# Reading an antibody interface with PatD, edit by edit

The target was the heterocyst frequency control protein PatD, from Cyanophyceae.

Target sequence: MNFSAYQQLKIDLQTLATDLTPLQQESGALVRQGQGFLSFWETQLAPLTGEQLPEKIYSAWRSLHTELYRGLRLLNTDLIFLQGSRSPNTQSQKQQQIQARLAQLDQYCTEIIKLGDRLTPEA

Starting antibody Fv, numbered sequentially along each chain: VH: EVQLVQSGAEVKKPGSSVKVSCKASGGSFSDGAISWVRQAPGQGLEWMGGIIPVLEKINYAQKFQGRVTITADESTSTAYMELSSLRSEDTAVYYCARNKDYYFFGADSWGQGTLVTVSS VL: NFMLTQPHSVSESPGKTVTISCTRSSGSIAIYYVYWYQQRPGSAPTTVIYRNDERPSGVPDRFSGSIDSSSNSASLTISGLKTEDEADYYCQSHEFVKWISVFGGGTKLTVL

This is the structural model for those sequences.
């Protein structure tokens, strides 16, 4: 199973975490970011079934993989909300929630990548 | 369904150590996160720490850092909690708990508890 | 670290509805999961709600969980109270990056 897609997702999450404030000032930019994450999921991550994983790894991978998808859907909702928000207090609260969500998703990617690194093919 | 069976009650002297075991059955050892939780008489639940063997993840509550060691033996599906330098205030019921989610030290299953009494 | 604050005690009559609150001191309650546990005197805890609002098999549907982002709190609601619901109730939540978990102080439910 190819784990490189999780590495790319991790990079993209970190990039959004850095660029959140500048992108908020661009019309529709946050909405497009959320759509981009869901498209990346559909094309690069949704096809991964875990069929080739050892049984003891599979349950952990499936748990983290499923939760990663749920988190990306929630991130998309939060980005849409922030893009349309006008109140400085509401914007600040939602920005903090988005930053916490990005850190959560980064951590899921990290744990999944570590599971992949422990897979040693038989020689 | 995972069932958690803990070792029996212990009476310990101050300054000694205790090691409590928690054996999982009805599922594989790699089926989640294991936490250790204590409850002093008449008090609430207190999270001590946990282990997720598949992720090689171990963490402890700050209060217990340096006195608690949590380990796991996958071959016997058993987790252990060792608490050192025991004091009378360590008298409590010690629970193990398991969560099938691999990202949270919570509980969907609980052991029966192990009473540890620390007395002179 | 964060704290979870619960009322010390609540009481209500059989057949009525009670709500037990769990307020998080820092970090958004909506980001992190909340679990709820029931503990009868002399017994180990049992899980009545996991992942905010999900019930384990065997837990009656009169137990429900909810999250309120505006108050940064979770709630356990028990409708149709029965005398066997008299117990201590604990909430638990966590923080992902530091892998820390915390229990609330517990709430004694009395069914009069």
């Amino acid at each position: 199973m190819n784990f490189s897609a999780y590495q790319q997702l991790k990079i993209d999450l970190q990039t959004l975490a850095t660029d959140l404030t500048p992108l908020q000032q661009e019309s529709g930019a946050l909405v497009r970011q959320g759509q981009g994450f869901l498209s990346f999921w559909e094309t690069q991550l949704a096809p991964l079934t875990g069929e080739q994983l050892p049984e003891k790894i599979y349950s952990a991978w499936r748990s983290l993989h499923t939760e990663l998808y749920r988190g990306l859907r929630l991130l998309n909702t939060d980005l849409i909300f922030l893009q349309g928000s006008r109140s400085p207090n509401t914007q600040s609260q939602k920005q903090q929630q988005i930053q916490a969500r990005l850190a959560q998703l980064d951590q899921y990617c990290t744990e999944i990548i570590k599971l992949g690194d422990r897979l040693t093919p038989e020689a | 369904e995972v069932q958690l069976v803990q070792s029996g009650a212990e009476v310990k002297k101050p300054g000694s150590s205790v090691k409590v075991s928690c054996k999982a059955s009805g599922g594989s050892f790699s089926d989640g996160a294991i936490s250790w939780v204590r409850q002093a008489p008449g008090q609430g639940l207190e999270w001590m720490g946990g282990i997720i063997p598949v992720l090689e993840k171990i963490n402890y509550a700050q209060k217990f850092q340096g006195r608690v060691t949590i380990t796991a033996d996958e071959s016997t599906s058993t987790a252990y909690m060792e608490l050192s330098s025991l004091r009378s205030e360590d008298t409590a019921v010690y629970y193990c708990a398991r969560n099938k989610d691999y990202y949270f030290f919570g509980a969907d299953s609980w052991g029966q508890g192990t009473l540890v009494t620390v007395s002179s | 670290n964060f704290m979870l604050t619960q009322p010390h005690s609540v009481s209500e009559s059989p057949g009525k509805t009670v709500t037990i609150s769990c307020t998080r001191s820092s970090g958004s309650i909506a980001i992190y999961y909340v679990y709820w546990y029931q503990q009868r005197p002399g017994s180990a805890p049992t899980t009545v709600i996991y992942r905010n609002d999900e019930r384990p098999s065997g837990v009656p549907d009169r137990f429900s969980g909810s999250i309120d982002s505006s108050s940064n709190s979770a709630s356990l609601t028990i409708s149709g109270l029965k005398t066997e619901d008299e117990a201590d109730y604990y909430c638990q939540s966590h923080e992902f990056v530091k892998w820390i978990s915390v229990f609330g102080g517990g709430t004694k439910l009395t069914v009069l």

Every structure and binding outcome here was predicted by computer, and none was measured in an experiment.

## CDR-H2 and CDR-L1

The first candidate combined heavy-chain Glu56→Trp with light-chain Tyr33→His and ranked far lower than the starting design, which remained the reference (the best design so far). Glu56 had formed a salt bridge with PatD Arg118, while Tyr33 had lain against PatD Glu67 and Arg70, hydrogen-bonding to both. Tryptophan has no negative charge, and histidine has a shorter reach than tyrosine. Either loss could have mattered, but the edits came together and the variant could not be placed reliably on the target.

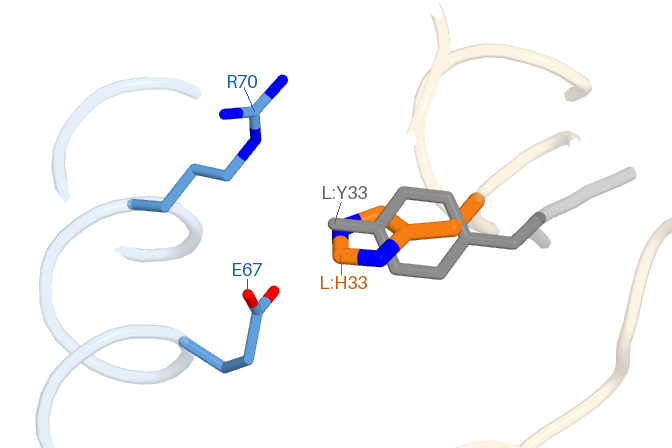
Light-chain Tyr33→His beside PatD Glu67 and Arg70, with the old side chain in gray, the new one in orange and target residues in blue. Only one of the repeated predictions is pictured each time, with dashes for its possible hydrogen bonds; the description keeps to bonds found in a majority of the models.

Heavy-chain Leu55→His was predicted to destabilize the complex severely and was dropped. The leucine had rested against PatD Leu115, a pairing of two hydrophobic side chains. No trustworthy pose emerged for the variant, but a polar ring was probably a poor match for that greasy spot.

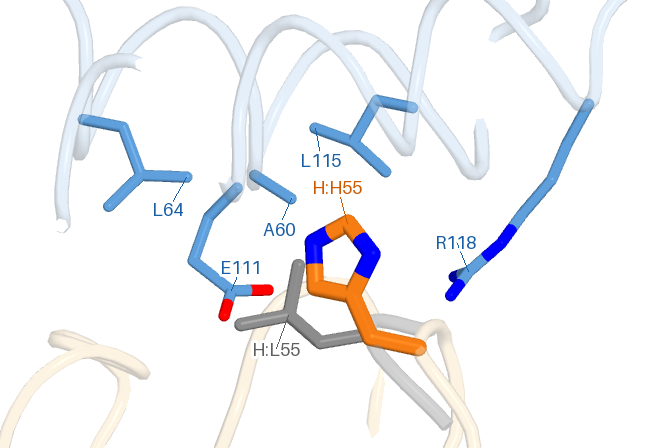
Heavy-chain Leu55→His, laid onto the reference pose, near PatD Leu64, Glu111, Leu115 and Arg118.

## The light-chain loops around PatD Gln104

Light-chain Phe96→Ile was predicted to improve binding, and this candidate became the reference. In CDR-L3, the phenylalanine had packed against PatD Gln104 alone, whereas isoleucine also reached Gln107 and Tyr108. A compact, branched side chain may have fitted between these neighbouring helical turns better than a flat ring. The gain came even though heavy-chain Ser30 lost its contact with PatD Lys56.

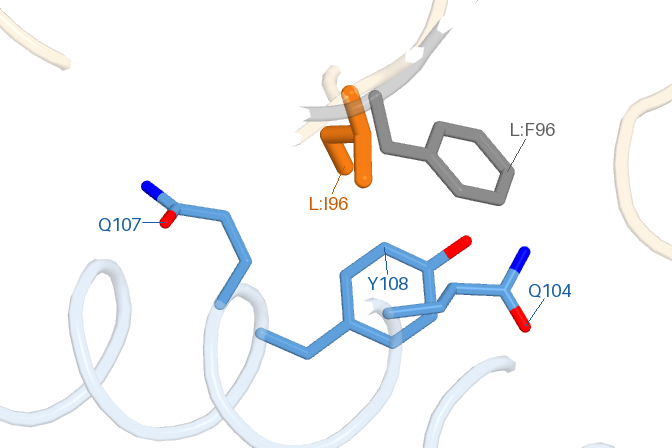
Light-chain Phe96→Ile with PatD Gln104, Gln107 and Tyr108.

Adding light-chain Ile31→Val gave a candidate that ranked higher and took over as the reference. This CDR-L1 isoleucine had touched PatD Ala100 and Arg101, with a backbone hydrogen bond to Gln104. Valine kept all of that, added packing against Gln97 and Gln104, and gained a backbone hydrogen bond to Arg101. Being one carbon smaller may have let the loop settle closer to the helix.

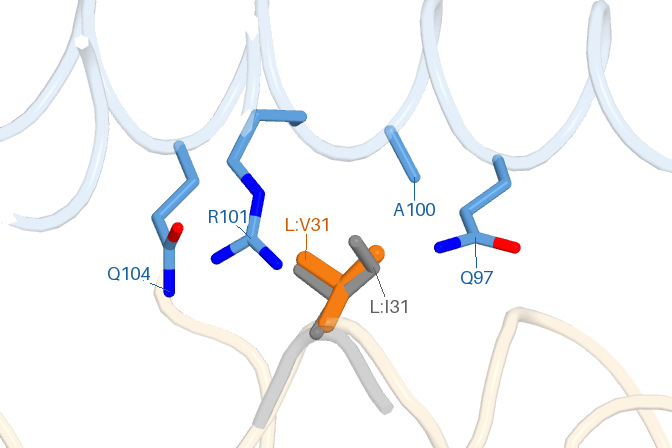
Light-chain Ile31→Val among PatD Gln97, Ala100, Arg101 and Gln104.

At the same position, light-chain Val31→Leu was predicted to impair binding sharply, so valine stayed. Leucine gave up the contacts that valine had added. Farther away, light-chain Val97 gained contact with PatD Ala103, but light-chain Ile96 parted from Gln104, heavy-chain Tyr102 from Ser63, and heavy-chain Tyr103 lost its hydrogen bond to Glu67. Valine and isoleucine both branch right next to the backbone, while leucine branches one carbon farther out, a shape that may have nudged the whole antibody out of position.

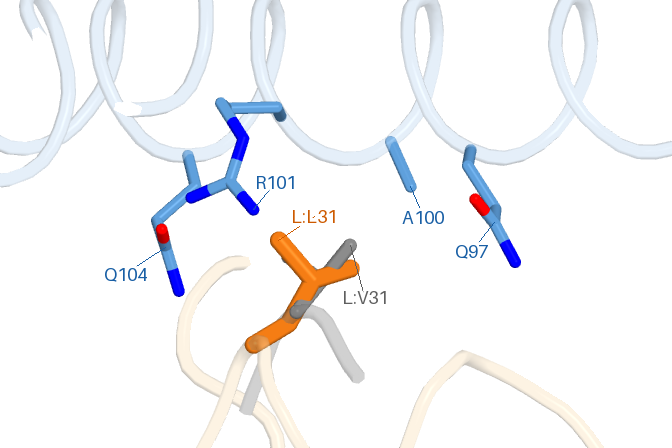
Light-chain Val31→Leu among PatD Gln97, Ala100, Arg101 and Gln104.

The light-chain pair Tyr32→Asn and Val97→Phe ranked far lower than the reference and was set aside. Asn32 replaced the tyrosine's packing against PatD Gln104 with a hydrogen bond. Phe97 pressed against PatD Ala103 and Gln107, which valine had only grazed. Meanwhile, light-chain Val31 and Ile96 lost their packing against Gln104 and Gln107, respectively. The new contacts may have come at the expense of their neighbours' fit, though this candidate alone could not show which edit was responsible.

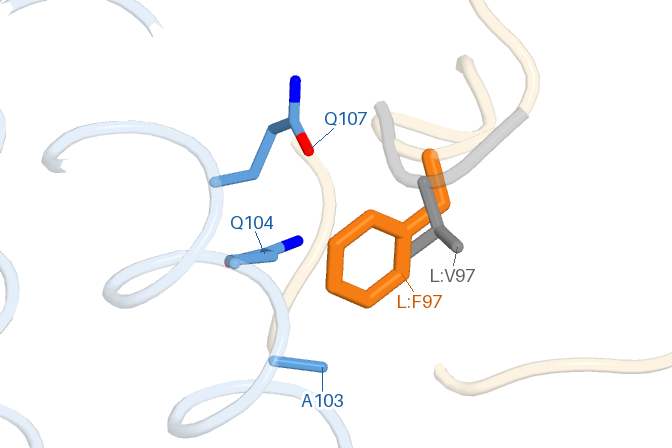
Light-chain Val97→Phe facing PatD Ala103, Gln104 and Gln107.

## CDR-H3 and the surrounding loops

Together, heavy-chain Phe104→Asn and light-chain Ser28→Phe were predicted to stabilize the complex, and both passed into the new reference. Ser28 had touched PatD Gln97, and the broader phenylalanine covered Gln96 as well. Heavy-chain position 104 made no lasting target contact before or after, yet its CDR-H3 neighbours shifted. Tyr102 gained a backbone hydrogen bond to PatD Ser63, and Tyr103 met that serine while losing its Leu64 contact and its hydrogen bond to Glu67. The benefit could have come from the added light-chain surface, a resettled CDR-H3, or both.

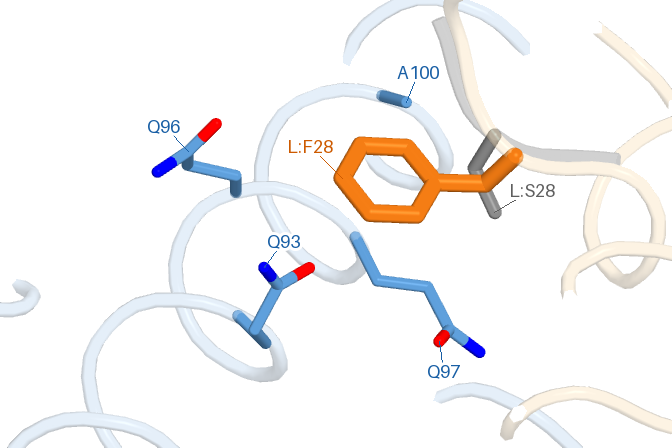
Light-chain Ser28→Phe near PatD Gln93, Gln96, Gln97 and Ala100.

With heavy-chain Tyr103→Thr and light-chain Val97→Ile, the ranking hardly moved, and the reference stood. Threonine kept the tyrosine's contacts with PatD Glu67 and Tyr108 and exchanged Ser63 for Leu64. Ile97 sat against PatD Ala103, as valine had. Elsewhere, some new packing appeared, but light-chain Trp99 lost a hydrogen bond to PatD Gln107, and heavy-chain Asp101 came near the similarly charged Glu67. Gains and losses may have cancelled, and in this combination the ring at position 103 appeared dispensable.

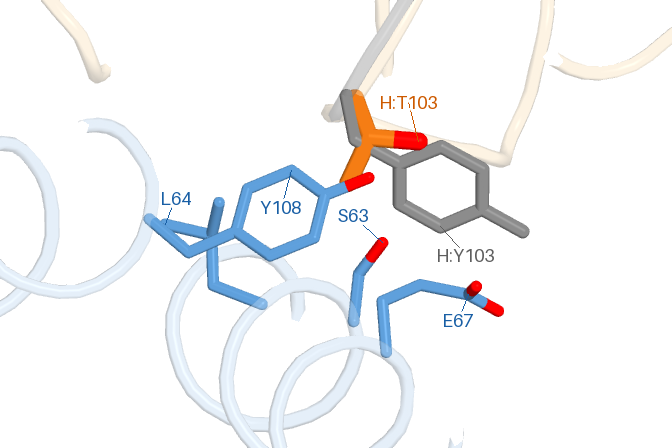
Heavy-chain Tyr103→Thr with PatD Ser63, Leu64, Glu67 and Tyr108.

Heavy-chain Tyr102→Phe left predicted binding essentially unchanged and was not adopted. Both rings lay across PatD Ser59, Ala60 and Ser63. The hydrogen bond to Ser63 involved the backbone and survived the edit, which suggested that the tyrosine's hydroxyl contributed little.

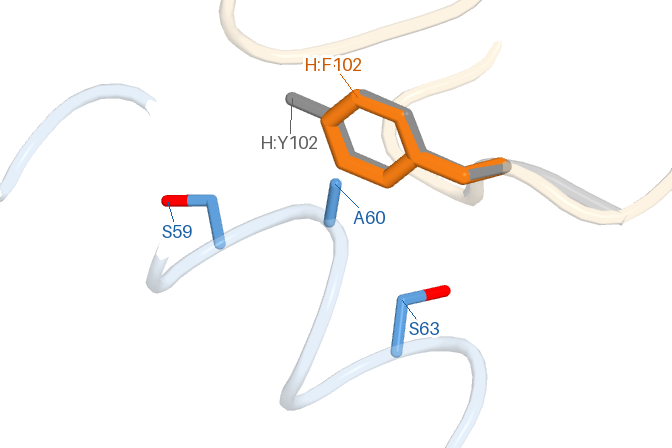
Heavy-chain Tyr102→Phe beside PatD Ser59, Ala60 and Ser63.

A candidate carrying heavy-chain Leu55→Trp and light-chain Tyr32→Leu was predicted to destabilize the complex greatly and went no further. Tryptophan retained the leucine's contacts with PatD Glu111 and Leu115 and added Leu64, but the adjacent heavy-chain Glu56 lost its salt bridge to Arg118. Light-chain Arg51 also came close to PatD Arg70, bringing positive charges together. Position 32 only skimmed the target with either side chain, so the bulky tryptophan was the likelier cause, although it was not tested alone.

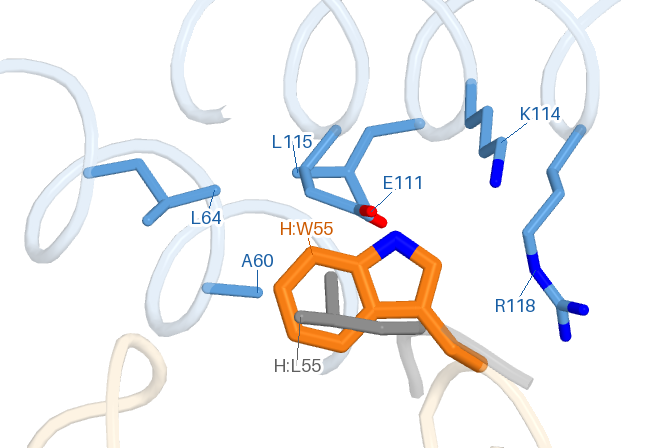
Heavy-chain Leu55→Trp among PatD Leu64, Glu111, Leu115 and Arg118.

Heavy-chain Tyr102→Met ranked about level with the reference, which was retained. Methionine no longer packed against PatD Ser63, but it preserved the backbone hydrogen bond there and still covered Ser59 and Ala60. These small target residues seemed to accept a flexible, nonpolar side chain as readily as a ring.

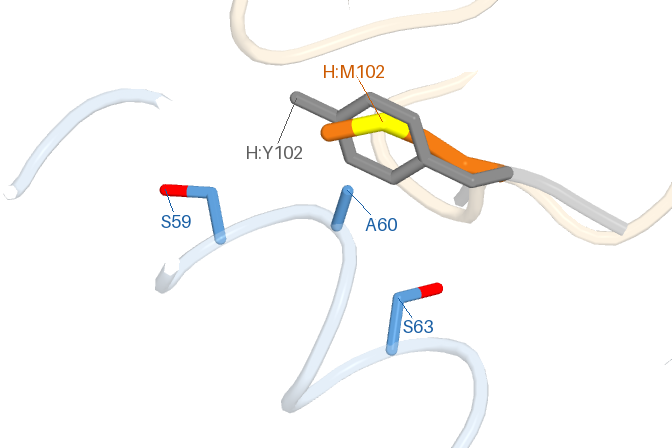
Heavy-chain Tyr102→Met beside PatD Ser59, Ala60 and Ser63.

## Polar contacts at PatD Gln104 and Ser63

Light-chain Tyr32→Gln was predicted neither to improve nor to impair binding, and it was not carried forward. In the reference, tyrosine only brushed PatD Ala100 and Gln104, and glutamine stayed similarly loose beside Gln104. Light-chain Trp99 traded its hydrogen bond to PatD Gln107 for packing. Position 32 apparently had little contact to lose.

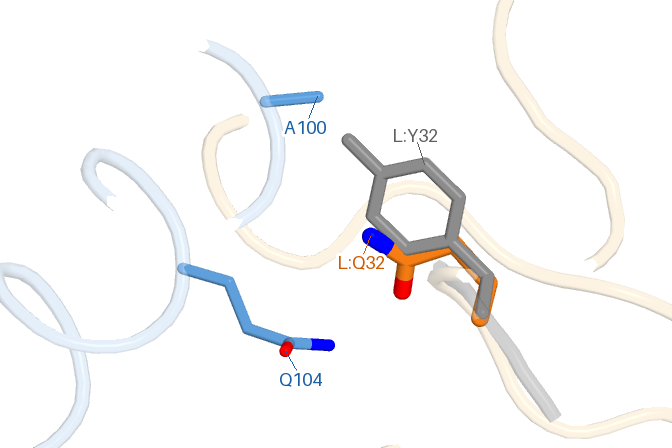
Light-chain Tyr32→Gln near PatD Ala100 and Gln104.

Combining light-chain Val31→Ile and Tyr32→Asn made no clear difference to the ranking, so the reference held. Valine had by then been packing only against PatD Ala100. Isoleucine added Gln97 and Arg101 and kept the backbone hydrogen bond to Gln104, to which Asn32 also bonded. Against that, light-chain Ala30 and Trp99 lost their hydrogen bonds to PatD Arg101 and Gln107, respectively.

Valine's earlier advantage may therefore have depended on its surroundings, or Asn32 may have compensated. Tolerance of Asn32 here also pointed to Phe97 as the likelier problem in the earlier light-chain pair.

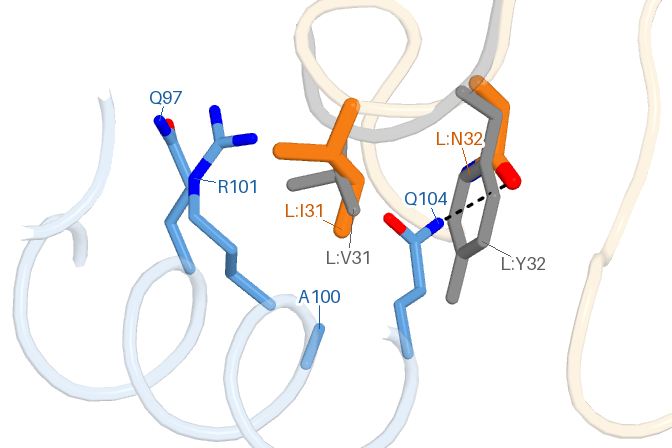
Light-chain Val31→Ile and Tyr32→Asn with PatD Gln97, Ala100, Arg101 and Gln104.

Heavy-chain Asp101→Gln ranked about the same as the reference and did not replace it. Aspartate had scarcely reached PatD Ser63, while the longer, neutral glutamine hydrogen-bonded to it. Such a bond often just replaces one with water, which may explain why it brought no predicted gain.

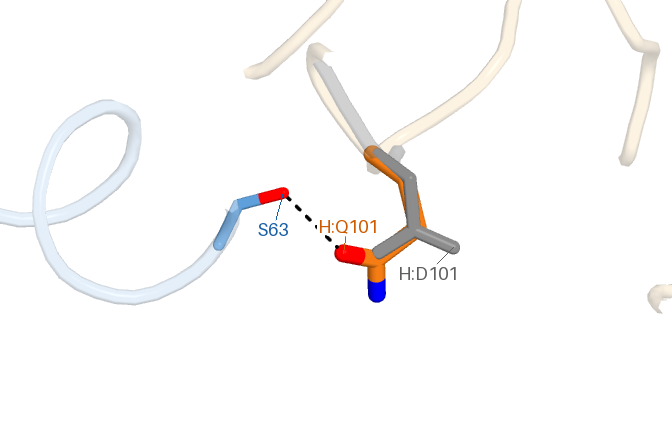
Heavy-chain Asp101→Gln beside PatD Ser63.

## The whole interface

The best design overall carried light-chain Ser28→Phe, Ile31→Val and Phe96→Ile, together with heavy-chain Phe104→Asn. It ranked far higher than the starting design, and its interface was modelled with confidence.

Final sequence: VH: EVQLVQSGAEVKKPGSSVKVSCKASGGSFSDGAISWVRQAPGQGLEWMGGIIPVLEKINYAQKFQGRVTITADESTSTAYMELSSLRSEDTAVYYCARNKDYYNFGADSWGQGTLVTVSS VL: NFMLTQPHSVSESPGKTVTISCTRSSGFIAVYYVYWYQQRPGSAPTTVIYRNDERPSGVPDRFSGSIDSSSNSASLTISGLKTEDEADYYCQSHEIVKWISVFGGGTKLTVL

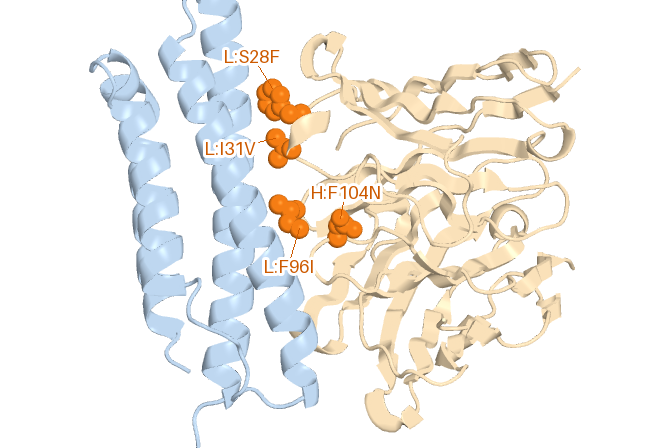
The final complex, with PatD in pale blue, the antibody in pale orange and the side chains that differ from the start as orange spheres.

Along the PatD helix from Gln96 to Tyr108, the predictions favored compact, branched hydrophobic side chains: valine at light-chain 31 and isoleucine at light-chain 96. Phenylalanine at light-chain 28 was favored together with asparagine at heavy-chain 104. Near PatD Leu115, they favored a medium-sized nonpolar residue, heavy-chain Leu55, followed by Glu56 and Lys57 in salt bridges with PatD Arg118 and Glu111. Light-chain Tyr33 supplied packing and hydrogen bonds at PatD Glu67 and Arg70, and light-chain Trp99 engaged Gln107 and Glu111, though none of these last four antibody residues was edited alone.

There was more freedom at heavy-chain 102, where tyrosine, phenylalanine and methionine all served, and some at heavy-chain 101 and 103 and light-chain 32. The predictions argued clearly against histidine at heavy-chain 55 and leucine at light-chain 31. On the less certain evidence of paired edits, they also disfavored large rings at heavy-chain 55 or light-chain 97, and giving up heavy-chain Glu56 and light-chain Tyr33 together. Overall, they favored side chains shaped to fit PatD's helices over those that simply added bulk or another hydrogen bond.